User: A tyrosine on one strand of the HicB-like antitoxin domain protein from Furfurilactobacillus sits amid the site this nanobody covers.

Target: MQSMANRSVEYYMGLSYQVIIKSVEEAGSQRYFTLSIPELTGLAVAADSISAGIKELADAKKRWFQTNLQLNRPIPEPQADPDDTPRAM

Starting nanobody: QVQLQESGGGLVQAGGSLRLSCAASGSVSAIITLGWYRQAPGKLRELVAAISVTGRTTYADSVKGRFTISRDNAKNTVYLQMNSLKAEDTAVYYCNARVAGVYGSEDYWGQGTQVTVSS

Predicted starting complex, target first:
């Protein structure tokens, strides 16, 4: 069991959060994608492809953890699934 | 949550040029579209130019060939190069961002910058 006082950005980056990916098509516009992690309040990105969005989300997720740790905000952990292990994202 | 700061407006003679800038801060990775709208006295606010996360640009018919929108992603800044300005281009120009959220998109607006074209 890790001490709550020692959780780091690297610790949270290894956890498996649910990612919601939406494909959006607007009239007169090319399709784009939004990616969000609902458990991490306010974390969303927009991209022109899913692969670009995953990269942008990883960068935004890291910044989200850095900011919230600096501000001493609680960081929720994802609901555990017995068959899932944390993965870098 | 995005903050937008416009600059570059002013007084210019017809036929002249101006370059507007809009710096975005906050949740900049969530920006779907950055653009410029304008509002002249007694008229509705109208789209001038926009650039999307896909890189697609859109221009009002009245500015095509004279105005160019571009963005610098490293600075999170969008630019409007306005050439061959006409009196009809006189307006307050507003920066706009459409930003992704969990339940849909939201619009954010700058305070506006005045562009006045004199003959």

How should I read the comparisons?

Model: Every structure and binding verdict here comes from calculation, with nothing measured. Substitutions are in the nanobody, numbered sequentially rather than by an antibody scheme. Each mutant is built on the running best and compared with it.

User: What happens with Ser29 to Tyr, Ile31 to Phe, Arg98 to Asn and Ala100 to Thr?

Model: In CDR1, Ser29 rests on the target's Val45, pairs backbones with Ala46 and hydrogen-bonds to Arg63, while Ile31 grazes Ala46. In CDR3, Arg98 forms a salt bridge with the target's Glu26, and Ala100 meets Thr34. Predicted affinity falls sharply. No reliable complex emerges, and no single substitution can be blamed.

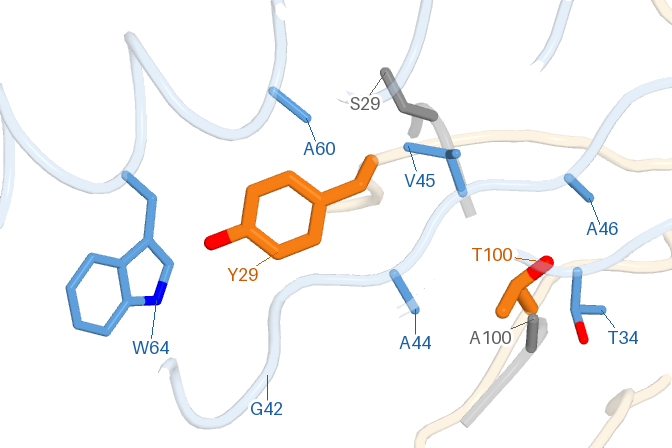
Ser29 to Tyr and Ala100 to Thr near Thr34, Val45 and Ala46, with old side chains gray, new ones orange and target residues blue. Dashes in these pictures mark polar contacts in a single prediction; a bond that most other predictions lack is treated as absent in the text.

User: And Ser29 to Pro, Ile31 to Phe, Ile32 to Glu and Val53 to Ile?

Model: Ile32 and CDR2's Val53 both lean on that target tyrosine, Tyr32, and Val53 also touches Ala47. This mutant is predicted to bind far worse, with no dependable placement. Proline lacks a backbone hydrogen to donate, and glutamate puts charge against a ring; either could contribute.

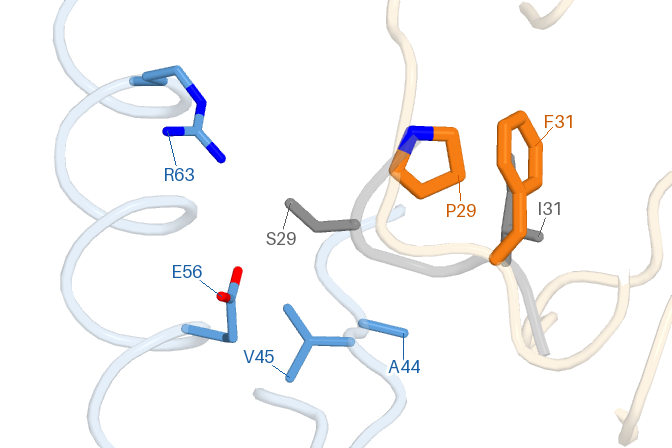
Ser29 to Pro and Ile31 to Phe, overlaid on the earlier pose, near the target's Val45 and Arg63.

User: What about Ser29 to Asp alone?

Model: This replaces the hydroxyl beside the target's Arg63. The calculation strongly disfavors it, leaving the docking uncertain. A salt bridge might seem possible, but the target's acidic Glu56 is also close, and the spot probably suits a small, neutral group.

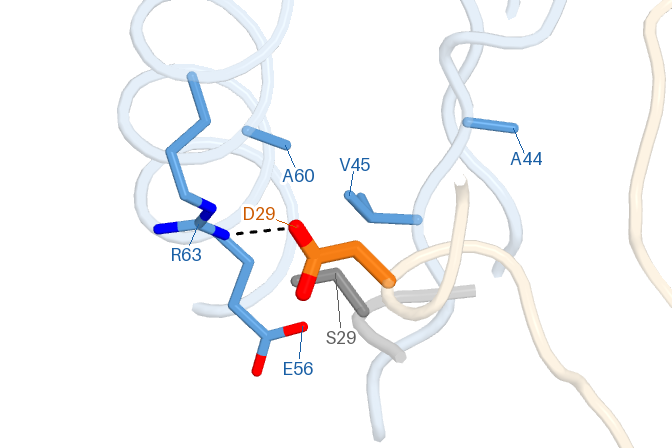
Ser29 to Asp near the target's Val45, Glu56 and Arg63.

User: Arg98 to Lys with Ala100 to Leu?

Model: The originals contact the target's Glu26 and Thr34, respectively. The pair is predicted to impair binding severely, and no clear arrangement results. Lysine keeps the charge with less reach, while leucine may crowd the strand.

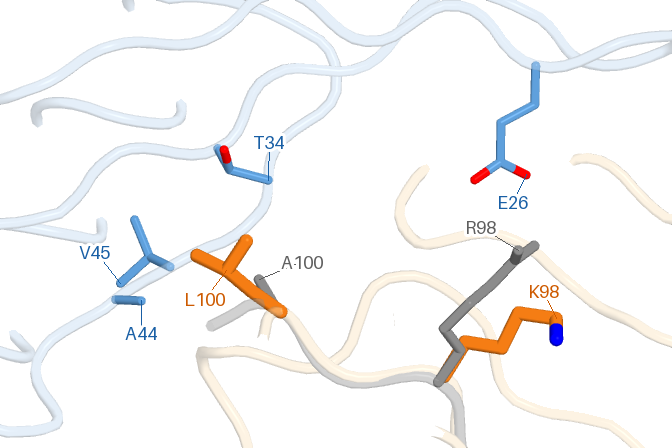
Arg98 to Lys and Ala100 to Leu, overlaid on the earlier pose, near the target's Glu26 and Thr34.

User: How about Gly101 to Leu and Val102 to Gln?

Model: In CDR3, Gly101 has no consistent partner, and Val102's backbone hydrogen-bonds to the target's Lys22. Predicted affinity rises, making this the running best. Gln102 keeps that bond and adds others to the target's backbone at Ile37, Pro38 and Leu40, while Leu101 brushes Ala44. An amide reaching exposed loop backbone plausibly helps, though neither substitution is tested alone.

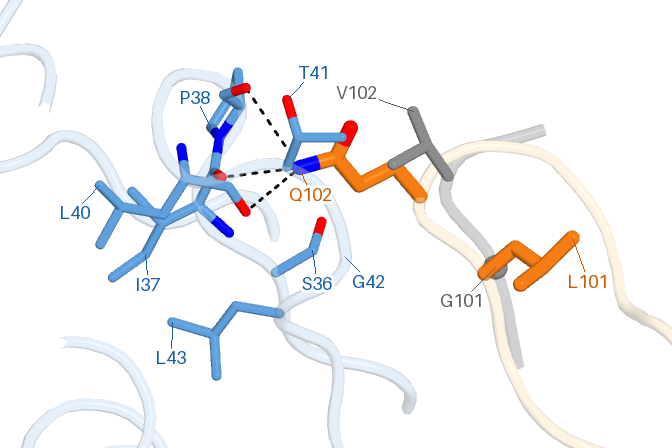
Gly101 to Leu and Val102 to Gln beside the target's Ile37, Pro38 and Leu40.

User: Ile32 to Leu, Val53 to Ala, Thr54 to Asn and Ala100 to Thr?

Model: Thr54 hydrogen-bonds to the target's Gln30 and touches Asp48 and Tyr32, so three neighbors of that ring change together. The mutant underperforms badly in silico and finds no convincing fit. Reshaping the ring's surroundings may be responsible.

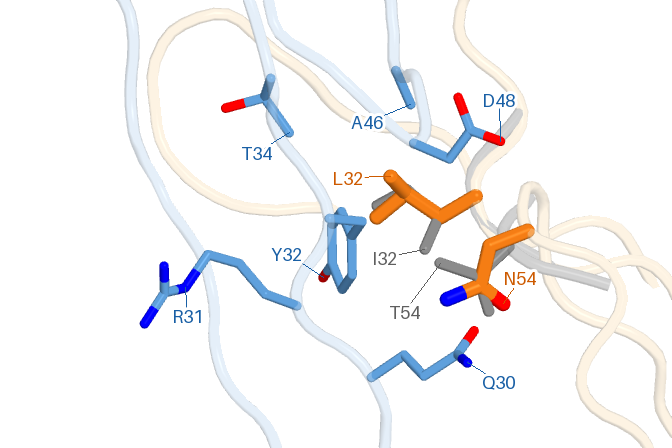
Ile32 to Leu and Thr54 to Asn, overlaid on the earlier pose, near the target's Gln30, Tyr32 and Asp48.

User: And just Val53 to Phe?

Model: Valine nestles against the target's Tyr32 and Ala47. Phenylalanine is predicted to bind far worse, with no trustworthy complex. Both are hydrophobic, so the likely problem is too little room.

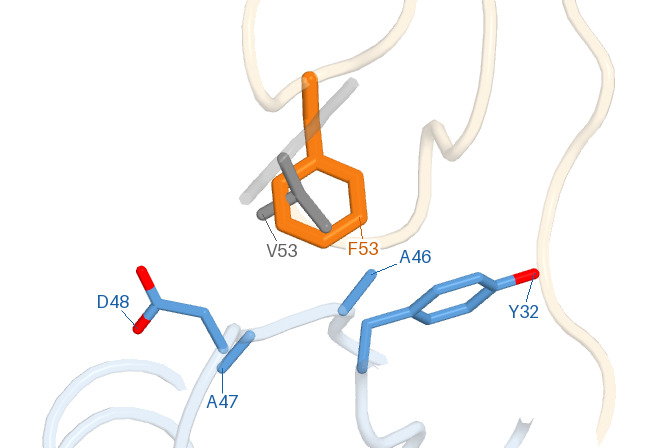
Val53 to Phe near the target's Tyr32 and Ala47.

User: What does Thr57 to Leu do?

Model: This CDR2 threonine makes no lasting contact with the target. The substitution is predicted to improve binding and joins the running best. Leucine makes none either, and Thr54 loses its packing against the target's Gln30, so the contacts leave the gain unexplained.

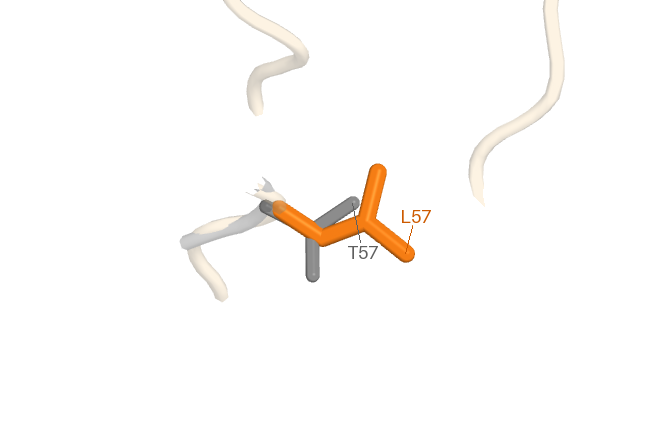
Thr57 to Leu, with no target residue close enough to draw.

User: Ser29 to Tyr, Ile31 to Val, Arg56 to Lys and Tyr103 to Val?

Model: Ser29 now hydrogen-bonds to both Glu56 and Arg63 on the target's helix. The nanobody's Arg56 lies against the target's Ala27, and Tyr103 skims Lys22. Predicted affinity drops steeply. Tyr29 keeps the backbone pairing and spreads over the target's Glu56, Asp59 and Ala60, but loses both helix hydrogen bonds, a plausible cost. Lys56 bonds to the target's Gly28 backbone, and Val103 loses touch.

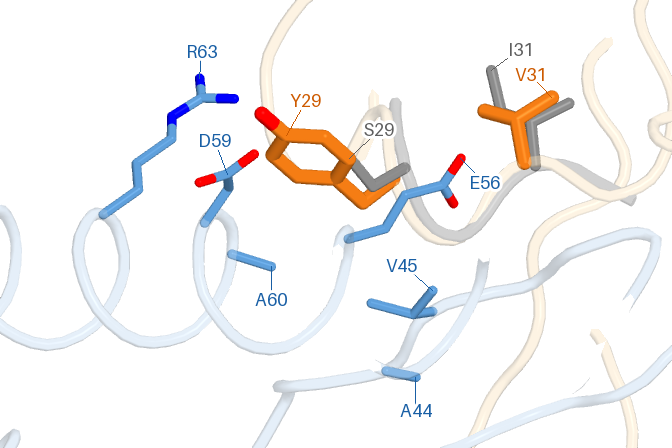
Ser29 to Tyr and Ile31 to Val near the target's Glu56, Asp59, Ala60 and Arg63.

User: Ala30 to Gly?

Model: This CDR1 alanine lightly touches the target's Ala44, Val45 and Ala46. The substitution is disfavored by the calculation. Glycine keeps those faint contacts, so the cost may come from a floppier loop.

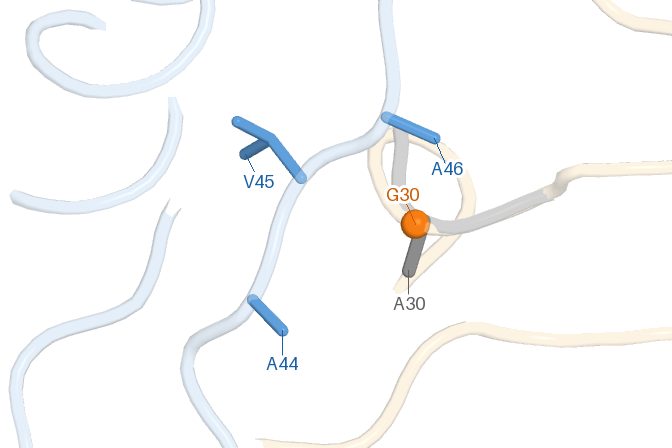
Ala30 to Gly beside the target's Ala44, Val45 and Ala46.

User: And Ser29 to Leu with Ala30 to Trp?

Model: Both originals sit along the target strand carrying Val45 and Ala46. The mutant is predicted to bind much worse and has no settled position. The added bulk probably keeps the two backbones apart.

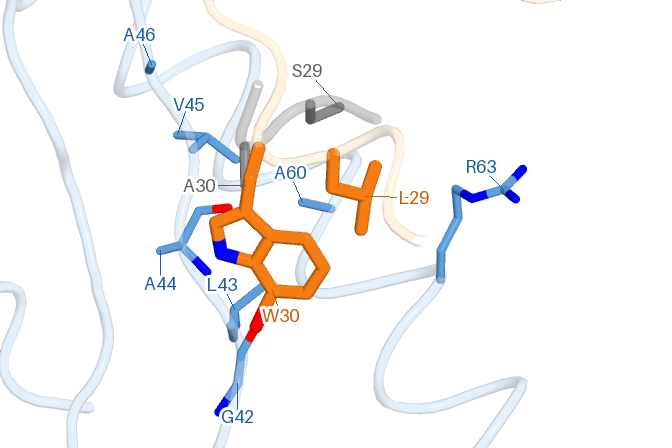
Ser29 to Leu and Ala30 to Trp near the target's Val45, Ala46 and Arg63.

User: Ala30 to Gly together with Tyr103 to Phe?

Model: Ala30 grazes that same strand, and Tyr103 the target's Lys22. This mutant underperforms in silico. The light contacts persist, and glycine, disfavored alone, could account for the result.

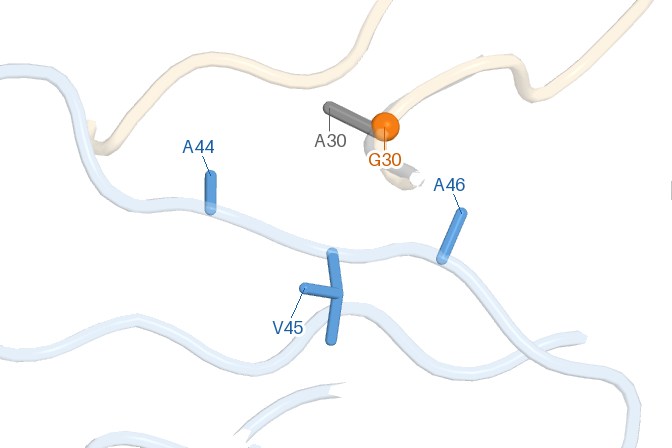
Ala30 to Gly against the target's Ala44, Val45 and Ala46.

User: Ser52 to Leu, Gln102 to Val, Tyr103 to Arg and Ser105 to Thr?

Model: CDR2's Ser52 hydrogen-bonds to the target's Glu26. Gln102 here bonds to the target's Lys22 and touches Pro38, while Ser105 has no regular partner. Predicted affinity is about unchanged, so the running best stays. Leu52 trades its hydrogen bond for packing against the target's Tyr32, Val102 keeps only Pro38, and Arg103 makes no stable contact. Gains and losses may cancel.

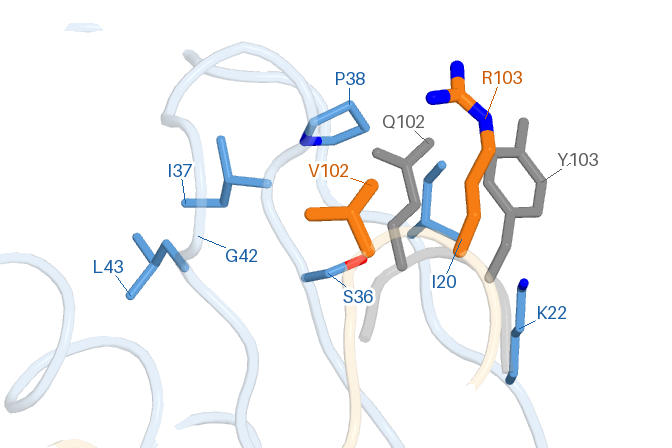
Gln102 to Val and Tyr103 to Arg near the target's Lys22 and Pro38.

User: Ile31 to Val and Ile32 to Phe?

Model: These isoleucines meet the target's Ala46 faintly and Tyr32 directly. The calculation heavily disfavors the pair and yields no credible complex. A rigid ring may fit poorly against the tyrosine, though its effect is not isolated.

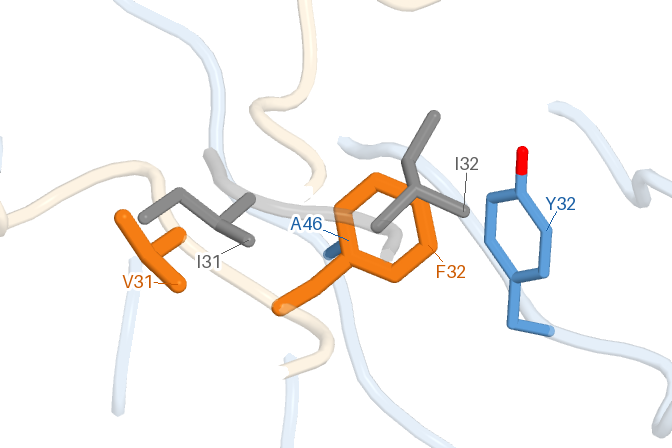
Ile31 to Val and Ile32 to Phe near the target's Tyr32 and Ala46.

User: Val53 to Pro with Arg56 to Ser?

Model: Val53 contacts the target's Tyr32 and Ala47, and Arg56 its Ala27. Predicted affinity plunges, and the placement becomes unreliable. Proline may distort CDR2, while serine lacks arginine's reach.

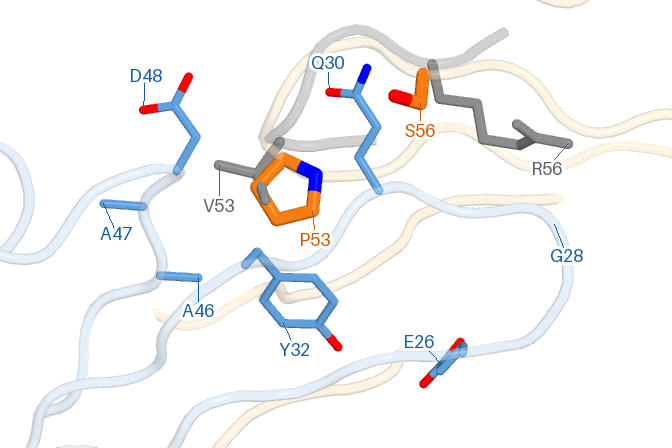
Val53 to Pro and Arg56 to Ser near the target's Glu26, Tyr32 and Ala47.

User: Ser29 to Val, Arg56 to Pro, Ala100 to Val and Gln102 to Met?

Model: The originals span all three loops, touching the target's Arg63, Ala27, Thr34 and Lys22, respectively, among others. These substitutions are predicted to impair binding greatly, with no well-defined complex. Losing serine's hydroxyl is one of several possible causes.

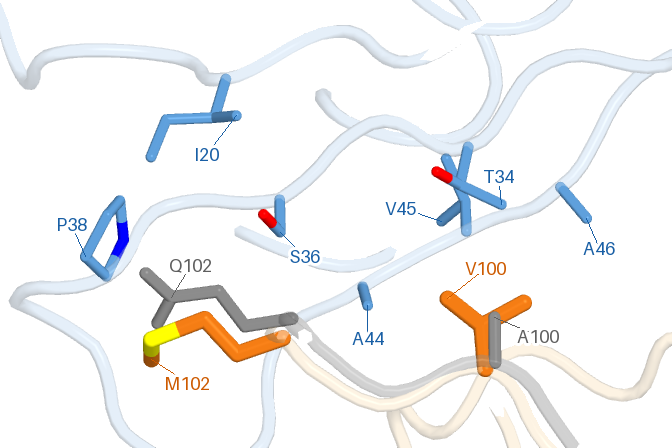
Ala100 to Val and Gln102 to Met near the target's Thr34, Ser36 and Pro38.

User: Ser29 to Val, Ser52 to Thr, Thr54 to Glu and Arg56 to Val?

Model: Ser52 and Thr54 both hydrogen-bond to the target's Glu26 here, and Thr54 also to Gln30. The mutant is predicted to bind far worse, its docking unresolved. Adding an acid near the target's Glu26 and Asp48 while removing arginine could cause repulsion, although Ser29 changes too.

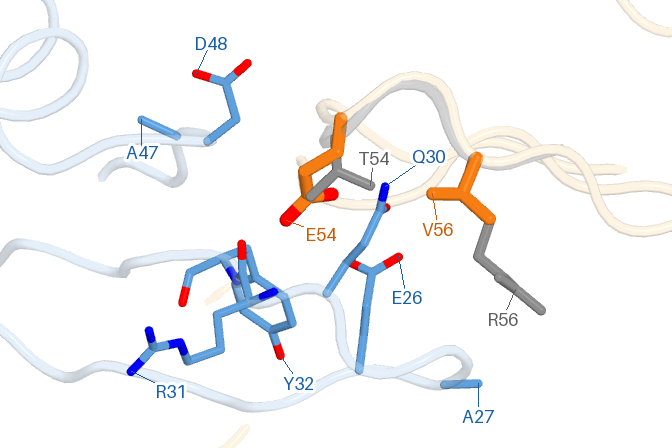
Thr54 to Glu and Arg56 to Val, overlaid on the earlier pose, near the target's Glu26, Gln30 and Asp48.

User: Ser52 to His, Arg98 to His, Tyr103 to Asn and Ser105 to Thr?

Model: Ser52 bonds to the target's Glu26, and Tyr103 skims Lys22. Arg98 no longer holds a consistent contact, nor does Ser105. This mutant outperforms in silico and becomes the running best. His52 keeps the hydrogen bond while packing against the target's Glu26 and Tyr32, and Gln102 bonds to its Ile37 and Leu40 backbone again. Histidine's polar ring may do both jobs at position 52, but the credit belongs to the set.

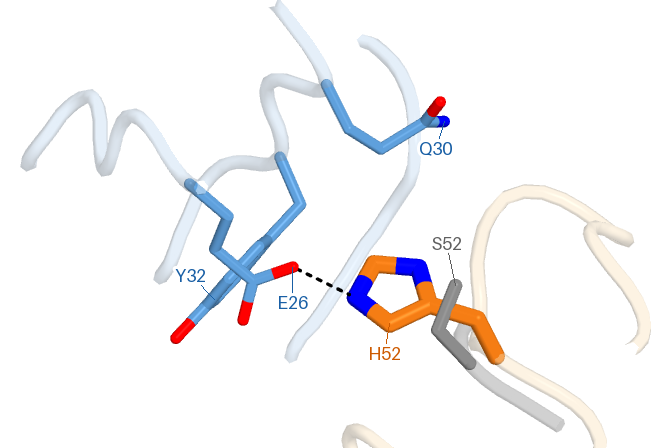
Ser52 to His near the target's Glu26, Gln30 and Tyr32.

User: Ser29 to Tyr and Ile32 to Val?

Model: Ser29 links the target's strand and helix, and Ile32 rests on its Tyr32. Predicted affinity falls a long way. Val32 still meets the ring, but Tyr29 shifts to the target's Leu43, losing the backbone pairing and both helix hydrogen bonds, which probably explains much of the drop.

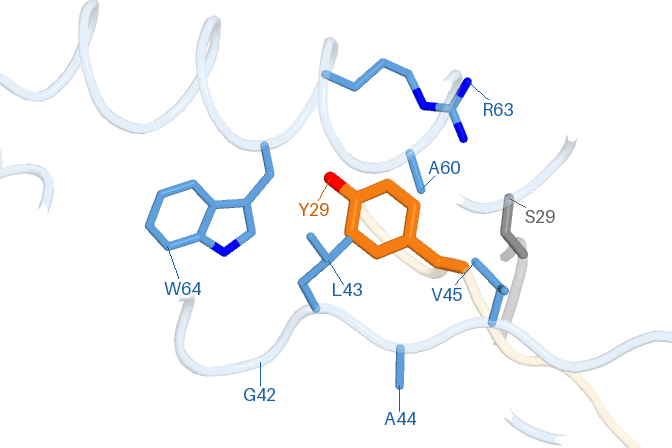
Ser29 to Tyr near the target's Leu43, Val45 and Arg63.

User: Which design comes out best overall?

Model: The one carrying Ser52 to His, Thr57 to Leu, Arg98 to His, Gly101 to Leu, Val102 to Gln, Tyr103 to Asn and Ser105 to Thr. It is predicted to bind far better than the start, with a confidently modelled interface.

Final nanobody: QVQLQESGGGLVQAGGSLRLSCAASGSVSAIITLGWYRQAPGKLRELVAAIHVTGRLTYADSVKGRFTISRDNAKNTVYLQMNSLKAEDTAVYYCNAHVALQNGTEDYWGQGTQVTVSS

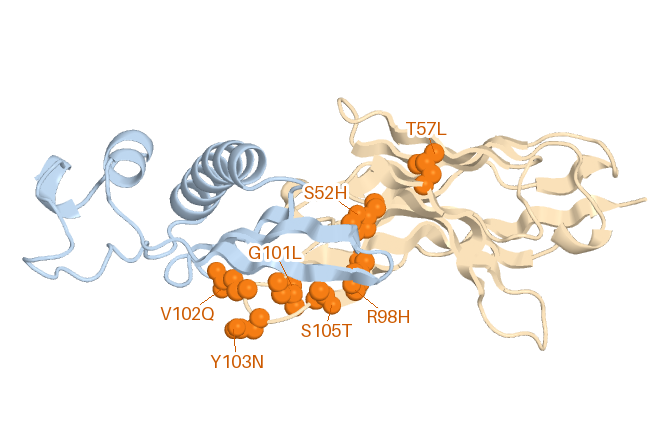
The final complex, target pale blue and nanobody pale orange, with side chains that differ from the start as orange spheres.

User: So what does this target want from a binder?

Model: The predictions favor a small, neutral serine at 29, pairing with the target's Ala46 backbone and bonding to Glu56 and Arg63, followed by alanine at 30. Around the target's Tyr32, they favor moderate aliphatic side chains, Ile32 and Val53, with His52 also bonding to Glu26. Thr54 and Arg56 meet the target's Gln30. Gln102 bonds to the target's Lys22 and to its backbone at Ile37, Leu40, Gly42 and Leu43, though valine there is tolerated in one combination. Leucine at 57 is favored without direct contact.

The calculations argue against aspartate at 29, glycine at 30 and phenylalanine at 53. Less certainly, since these appear only in combinations, they also disfavor bulk at 29, 30, 32 or 100, acids at 32 or 54, and proline in CDR1 or CDR2.